User: A glutamate on a helix of my target, an HMA domain-containing protein from Streptomyces, meets all three CDRs of a nanobody. What surrounds it?

Target: MSSSCCSPDGHCSTGTTATATAEPVTTAYAVSGMSCGHCKATLTKVIGELDGVTGVEVDVAAGRVTVTSAAEPDDALIAGVVDEAGYELTGRV

Starting nanobody: QLQLVESGGGLVQAGGSMRLSCAASRNIEDDAVGWHRQAPGKQRELVAKIREDRIRYADSVKGRFTISRDNTKNTVYLQMNSLKVEDTAVYYCAAYDFSRLARYWGQGTQVTVSS

The predicted pose of the binder on its target:
Amino acid sequence: MSSSCCSPDGHCSTGTTATATAEPVTTAYAVSGMSCGHCKATLTKVIGELDGVTGVEVDVAAGRVTVTSAAEPDDALIAGVVDEAGYELTGRV
Amino acid sequence: QLQLVESGGGLVQAGGSMRLSCAASRNIEDDAVGWHRQAPGKQRELVAKIREDRIRYADSVKGRFTISRDNTKNTVYLQMNSLKVEDTAVYYCAAYDFSRLARYWGQGTQVTVSS
């Protein structure tokens, strides 16, 4: 059913069918430099602490980070946080 | 608020070695910490940065400088070997606090390499 994550601290997707007028935004980013579950925990923490972020999913094998936020995310802010954590955000997917 | 205090700078002859220290006012285990330098008339440039197990060096210092840290002392070090006159600069300690989304700087320490 669910696959194991490298880190147990991650959250699953929001998993909701929403009809509200102010719905969360889901944005996927390509991130390079991820090699193991250690990076999942790191990126989940540093991105998840950003104001307006309600969910973070990290797929290490795919090199993808999916961010759920209350409004359109600040790509430059996320890229900066990812860079300071030692990874590289290469764009949206 | 994070305060950073550099020490260890001074005058050294070319080919010599020097170790800089940066003491932080709190635990910096989770921060991205490092060293930058600014020579007169030049822009400040990254020298070395460490975050957990990831280290980055400027090409101009690779093989000569080594960054390290001691989390029990909240201290970051820069070991500088084979110093050259062009390494003369003010060296600044920097830390990026992910919870505050802010970079903090020390006041800098002068390193002067004479021939």

Advisor: That is target E84, numbering each chain sequentially, without an antibody scheme. The structures and the effects on binding discussed here are all computational predictions, not measurements.

Binder K49 and R103 form salt bridges with E84, while A32, Y96 and F98 rest against it. Its acidic neighbour D83 pairs with binder K49 and R56. Nearby, the target presents a nonpolar surface made of V46, L50, L77, V81 and A85. The starting nanobody is our reference until a design outranks it.

User: How would you classify the effect of K49->N on affinity: enhancing, neutral or detrimental?

Advisor: Detrimental, by prediction. In CDR2, lysine bridges to target D83 and E84. Asparagine is shorter and uncharged, so it probably cannot replace that attraction, and the design has no reliably placed complex. K49 stays.

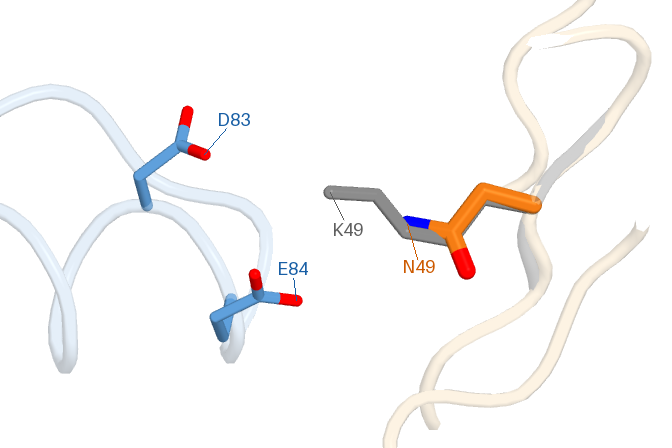
K49->N overlaid on the reference pose, with the old side chain gray, the new one orange, and target D83 and E84 blue. The close-ups each come from a single predicted structure, whose polar contacts are dashed; the text counts only contacts that most of the models share.

User: Do E52->G and S99->E together weaken or strengthen binding?

Advisor: They weaken predicted binding. CDR2's E52 hydrogen-bonds to target T42, whereas CDR3's S99 has no consistent partner. The new binding arrangement is uncertain. Losing the hydrogen bond could hurt, as could adding negative charge near an acidic site, but the pair cannot be disentangled. Neither is kept.

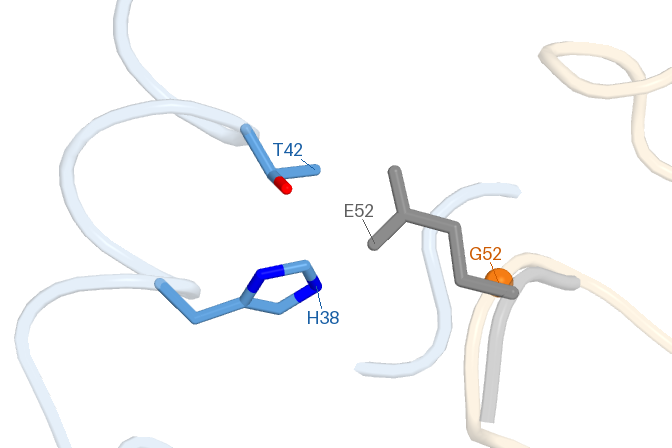
E52->G overlaid on the reference pose, beside target H38 and T42.

User: Would the R56->Q design bind more weakly than the reference, or more strongly?

Advisor: Probably neither; the predictions are roughly equal. This CDR2 arginine gives up its salt bridge to target D83, and glutamine only grazes target G86. The bridge appears dispensable, perhaps because binder K49 also engages D83. The reference is unchanged.

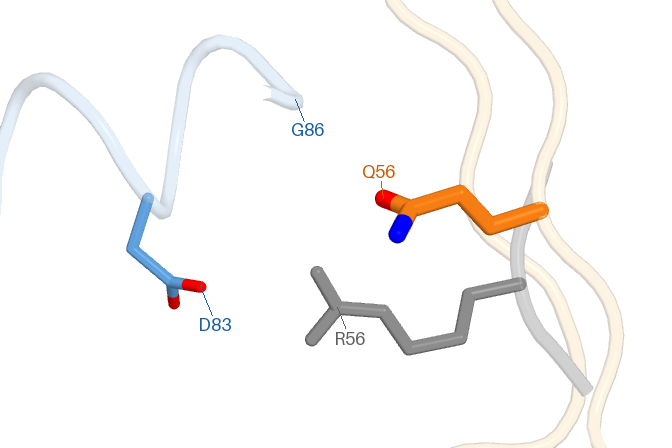
R56->Q with target D83 and G86.

User: Is F98->S enhancing, neutral or detrimental?

Advisor: Detrimental to computed affinity. From CDR3, phenylalanine lies against target V46, V81, E84 and A85. A small, polar serine would leave that largely hydrophobic patch uncovered, which may be why no dependable docking emerges. F98 is retained.

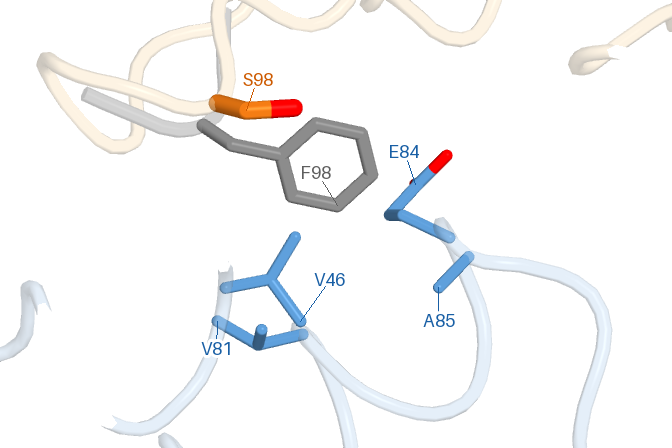
F98->S superimposed on the reference pose, with target V46, V81, E84 and A85.

User: Does Y96->L weaken or strengthen binding?

Advisor: It weakens binding in the prediction. This CDR3 tyrosine leans on target E84, and with leucine the nanobody's placement becomes doubtful. A flat ring may fit along glutamate's carbon chain better than a branched side chain does. Y96 remains.

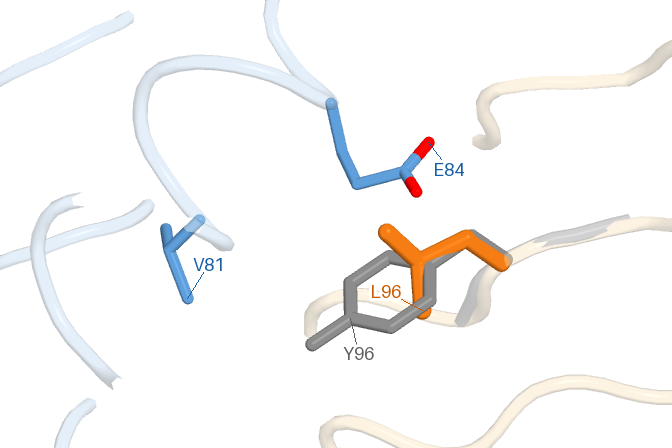
Y96->L overlaid on the reference pose, near target V81 and E84.

User: Would a design with R51->F and E52->N bind more weakly or more strongly?

Advisor: Much more strongly, the prediction says. In CDR2, R51 touches only target A85, while F51 spreads across T42, V46 and A85. N52 preserves the hydrogen bond to target T42 without a negative charge. Elsewhere, binder R56 gains a hydrogen bond to the target's D83 backbone, binder A32 eases off E84, and binder K49 loses its bridge to D83.

An aromatic ring plausibly suits this mostly nonpolar helical surface better than arginine, though the gain belongs to both substitutions jointly. This design becomes the reference.

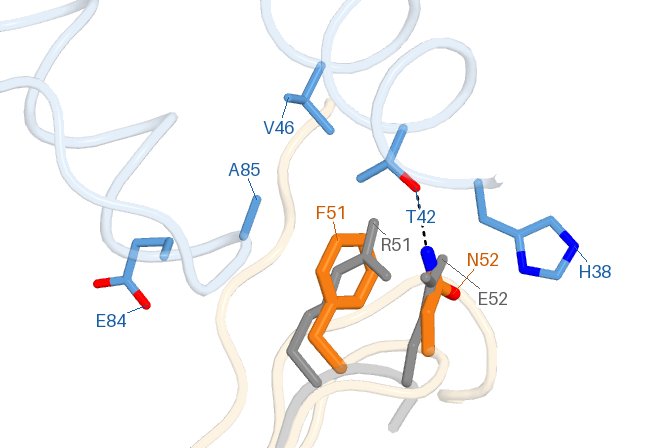
R51->F and E52->N with target H38, T42, V46, E84 and A85.

User: How does Y96->A classify: enhancing, neutral or detrimental?

Advisor: Strongly detrimental, as modelled. Alanine removes the ring that rests on target E84, and no trustworthy complex results. Like leucine, it seems unable to supply the surface tyrosine offers, so it is set aside.

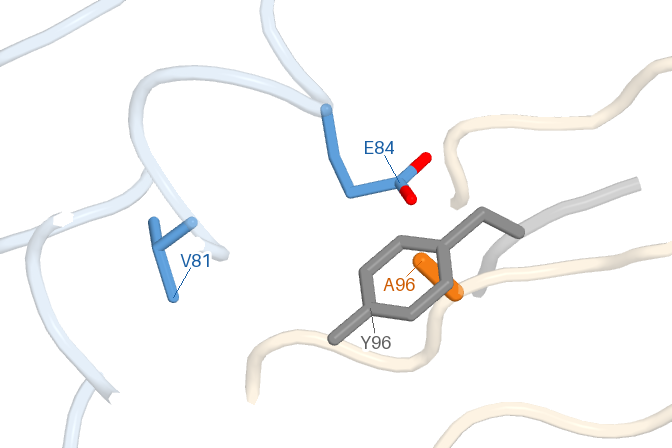
Y96->A beside target V81 and E84.

User: Do F51->R and N52->G weaken or strengthen binding?

Advisor: They greatly weaken expected binding. Arginine again reaches only target A85, giving up T42 and V46, and glycine has no side chain to hydrogen-bond with T42. Either loss could contribute, so the reference keeps F51 and N52.

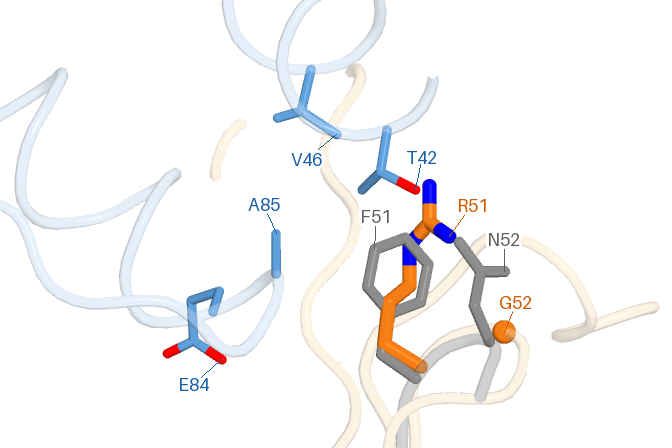
F51->R and N52->G with target T42, V46, E84 and A85.

User: Would F51->R combined with Y96->L bind more weakly than the reference, or more strongly?

Advisor: Far more weakly, by prediction. The design removes one ring from target T42, V46 and A85 and another from target E84, and its position on the target is unresolved. Y96->L is already unfavorable alone, so the drop cannot be assigned to F51->R specifically. Neither carries forward.

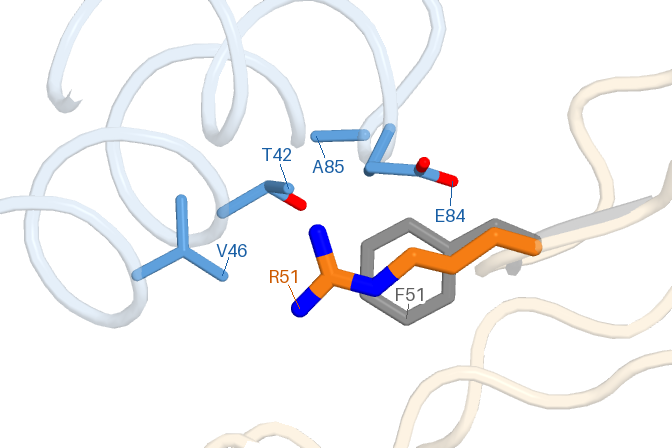
F51->R overlaid on the reference pose, with target T42, V46, E84 and A85.

User: Is A32->Y enhancing, neutral or detrimental for affinity?

Advisor: Severely detrimental in the calculation. This CDR1 alanine just brushes target E84. The tyrosine design has no well-defined binding arrangement, and a reasonable inference is that its bulk crowds the target around E84. A32 stays.

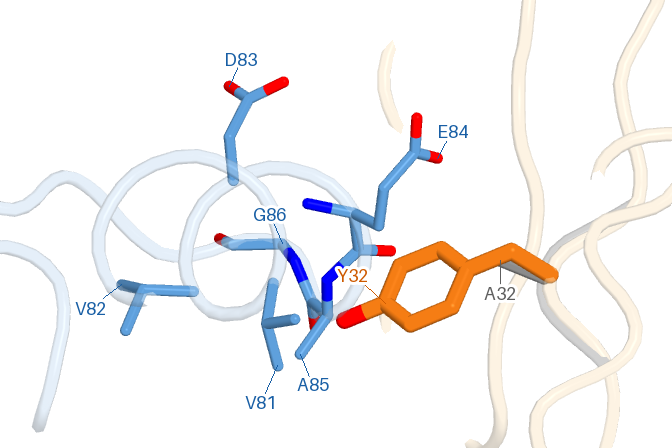
A32->Y superimposed on the reference pose, with target residues V81 through G86.

User: Do R56->S and R103->E weaken or strengthen binding?

Advisor: Neither; predicted binding is steady. Serine loses arginine's salt bridge and backbone hydrogen bond to target D83. In CDR3, E103 replaces a salt bridge to target E84 with a nearby like charge. Meanwhile, binder K49 settles against E84 and hydrogen-bonds to its backbone, which may compensate. These arginines seem less important than their contacts suggest, but the reference stands.

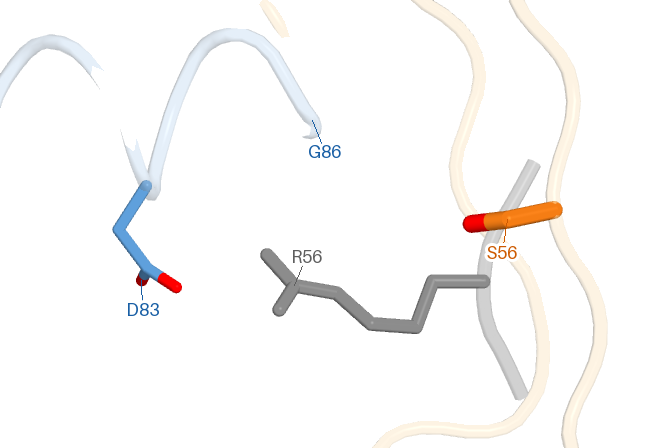
R56->S with target D83 and G86.

User: Would the D31->Y design bind more weakly or more strongly?

Advisor: More strongly, according to the prediction. Neither side chain at this CDR1 position makes a lasting target contact, but other contacts shift. Binder K49 switches its salt bridge from target E84 to D83, binder R54 comes to rest on target G33, and binder R56 trades its bonds with D83 for a hydrogen bond to the target's G86 backbone. These exchanges do not clearly explain the gain. Y31 joins the reference.

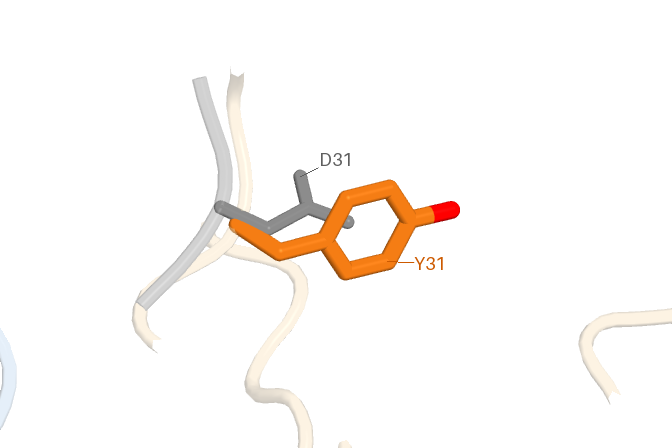
D31->Y, with no target residue close enough to draw.

User: Would you call Y96->N enhancing, neutral or detrimental?

Advisor: Highly detrimental to predicted affinity. With asparagine replacing the ring against target E84, the nanobody cannot be placed with confidence. A small polar side chain apparently serves no better as a replacement than an aliphatic one, so tyrosine is retained.

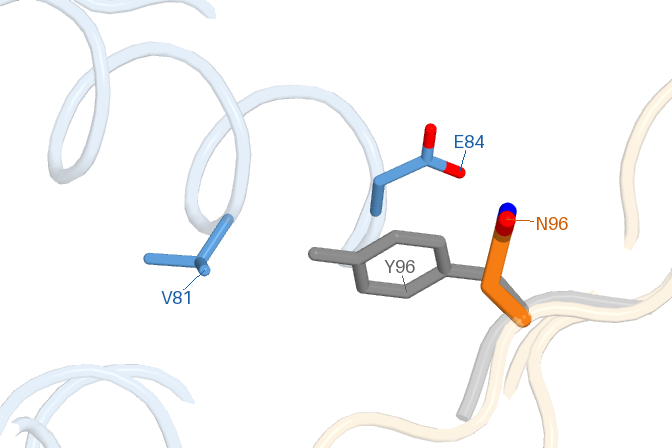
Y96->N overlaid on the reference pose, beside target V81 and E84.

User: Does A32->S weaken or strengthen binding?

Advisor: Neither; computed binding holds about level. Where alanine only skims target E84, serine presses against it and hydrogen-bonds to its side chain and backbone. Binder R54 loses its packing against target G33. The new bonds may merely repay the cost of taking polar groups out of water. Serine fits where tyrosine seemingly cannot, but the reference keeps alanine.

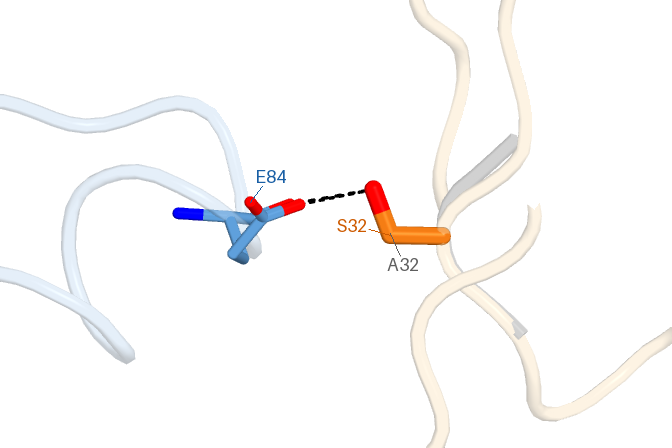
A32->S next to target E84.

User: Would D53->N bind more weakly than the reference, or more strongly?

Advisor: Probably neither; the two are modelled as roughly equal. This CDR2 aspartate hydrogen-bonds to target H38, and the similarly sized asparagine finds no regular partner. That bond seems to bring little net benefit. The substitution is not adopted.

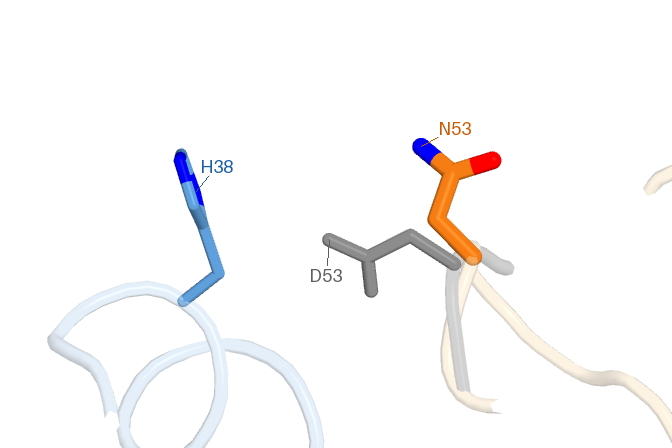
D53->N next to target H38.

User: On the current reference, is F98->S enhancing, neutral or detrimental?

Advisor: Very detrimental, by prediction. The ring still covers target V46, V81, E84 and A85, and serine again leaves the docking uncertain. The substitutions gathered in CDR1 and CDR2 apparently cannot make up for this hydrophobic contact. F98 stays.

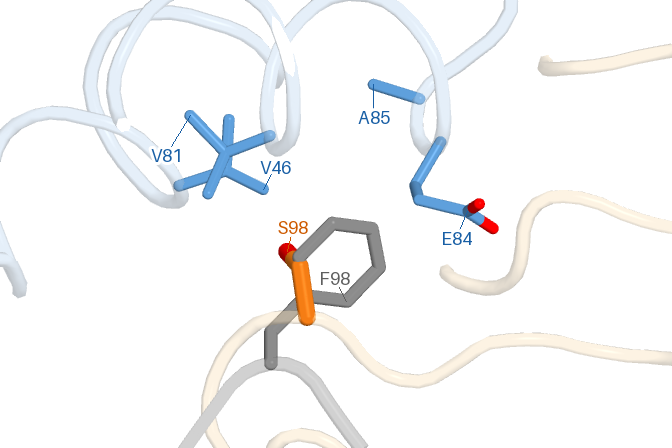
F98->S with target V46, V81, E84 and A85.

User: Does D53->G weaken or strengthen binding?

Advisor: It strengthens predicted binding. The hydrogen bond to target H38 disappears and glycine makes no persistent contact, so the contacts do not explain it. Asparagine also removes the charge, without a gain, which points to something particular to glycine. Perhaps its backbone freedom eases the CDR2 turn between binder N52 and R54. This design is now the reference.

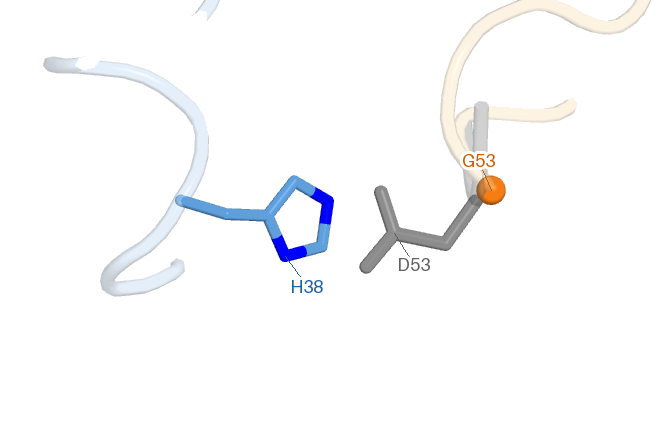
D53->G beside target H38.

User: Would the L101->M design bind more weakly or more strongly?

Advisor: More weakly, as computed. Leucine in CDR3 nestles against target L50 and L77, whereas methionine holds only L77. Both are hydrophobic, so leucine's branched shape probably matters for spanning this patch. L101 is kept.

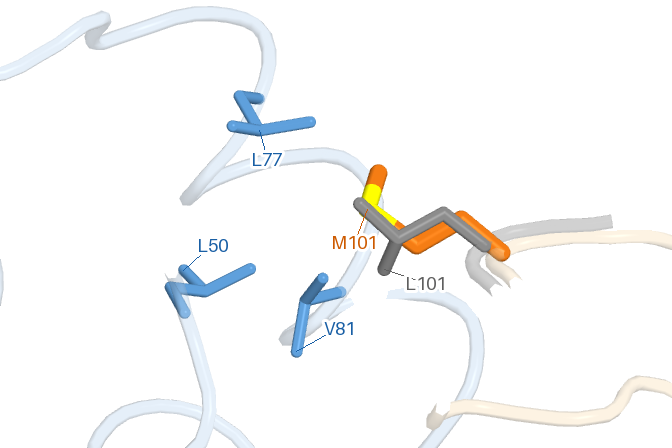
L101->M with target L50, L77 and V81.

User: Is L101->V enhancing, neutral or detrimental?

Advisor: Sharply detrimental to expected affinity. Valine is branched but a carbon shorter, and it may fall short of target L50 and L77. No reliable complex is available to confirm that reading. The reference retains leucine.

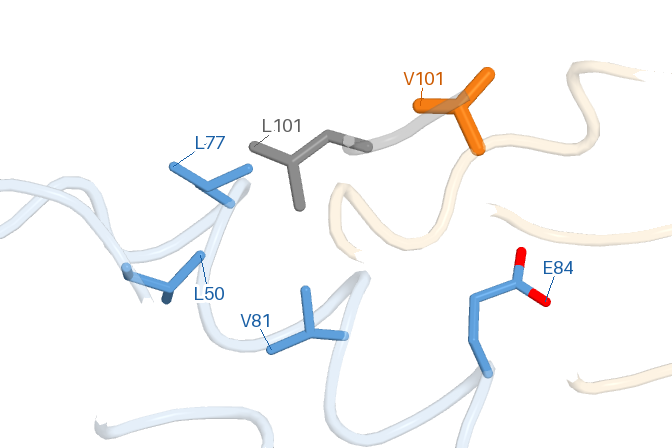
L101->V overlaid on the reference pose, with target L50, L77, V81 and E84.

User: Which design ranks best overall?

Advisor: The one carrying D31->Y, R51->F, E52->N and D53->G. It is predicted to bind far better than the start, and its interface is modelled with confidence.

Final nanobody: QLQLVESGGGLVQAGGSMRLSCAASRNIEDYAVGWHRQAPGKQRELVAKIFNGRIRYADSVKGRFTISRDNTKNTVYLQMNSLKVEDTAVYYCAAYDFSRLARYWGQGTQVTVSS

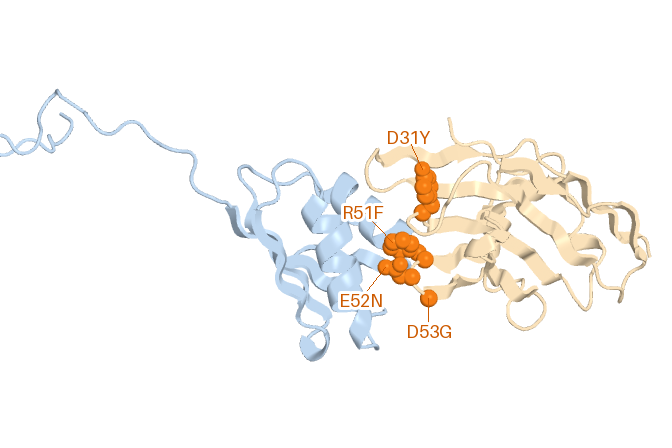
The whole final complex, with the target pale blue, the binder pale orange, and side chains that differ from the start as orange spheres.

User: What does this target want from a binder?

Advisor: The predictions favor well-fitted aromatic and nonpolar side chains against its helices. In CDR3, that means F98 over target V46, V81, E84 and A85, Y96 against target E84, and L101 spanning target L50 and L77. In CDR2, they favor F51 on target T42, V46 and A85 together with a neutral N52 hydrogen-bonding to T42.

Around that core, they favor a positive K49 facing the target's acidic D83 and E84. Binder R54 hydrogen-bonds to the backbone of target G33 and G86 and lies against Y87, though no substitution tests it. The salt bridges from binder R56 and R103 appear negotiable. Tyrosine at binder position 31 and glycine at 53 are preferred despite having no steady target contact.

The predictions argue against bulk at binder position 32, where alanine or serine fits. They also disfavor trading K49 for a short neutral residue, removing the rings at 96 or 98, and replacing L101 with a shorter or unbranched side chain.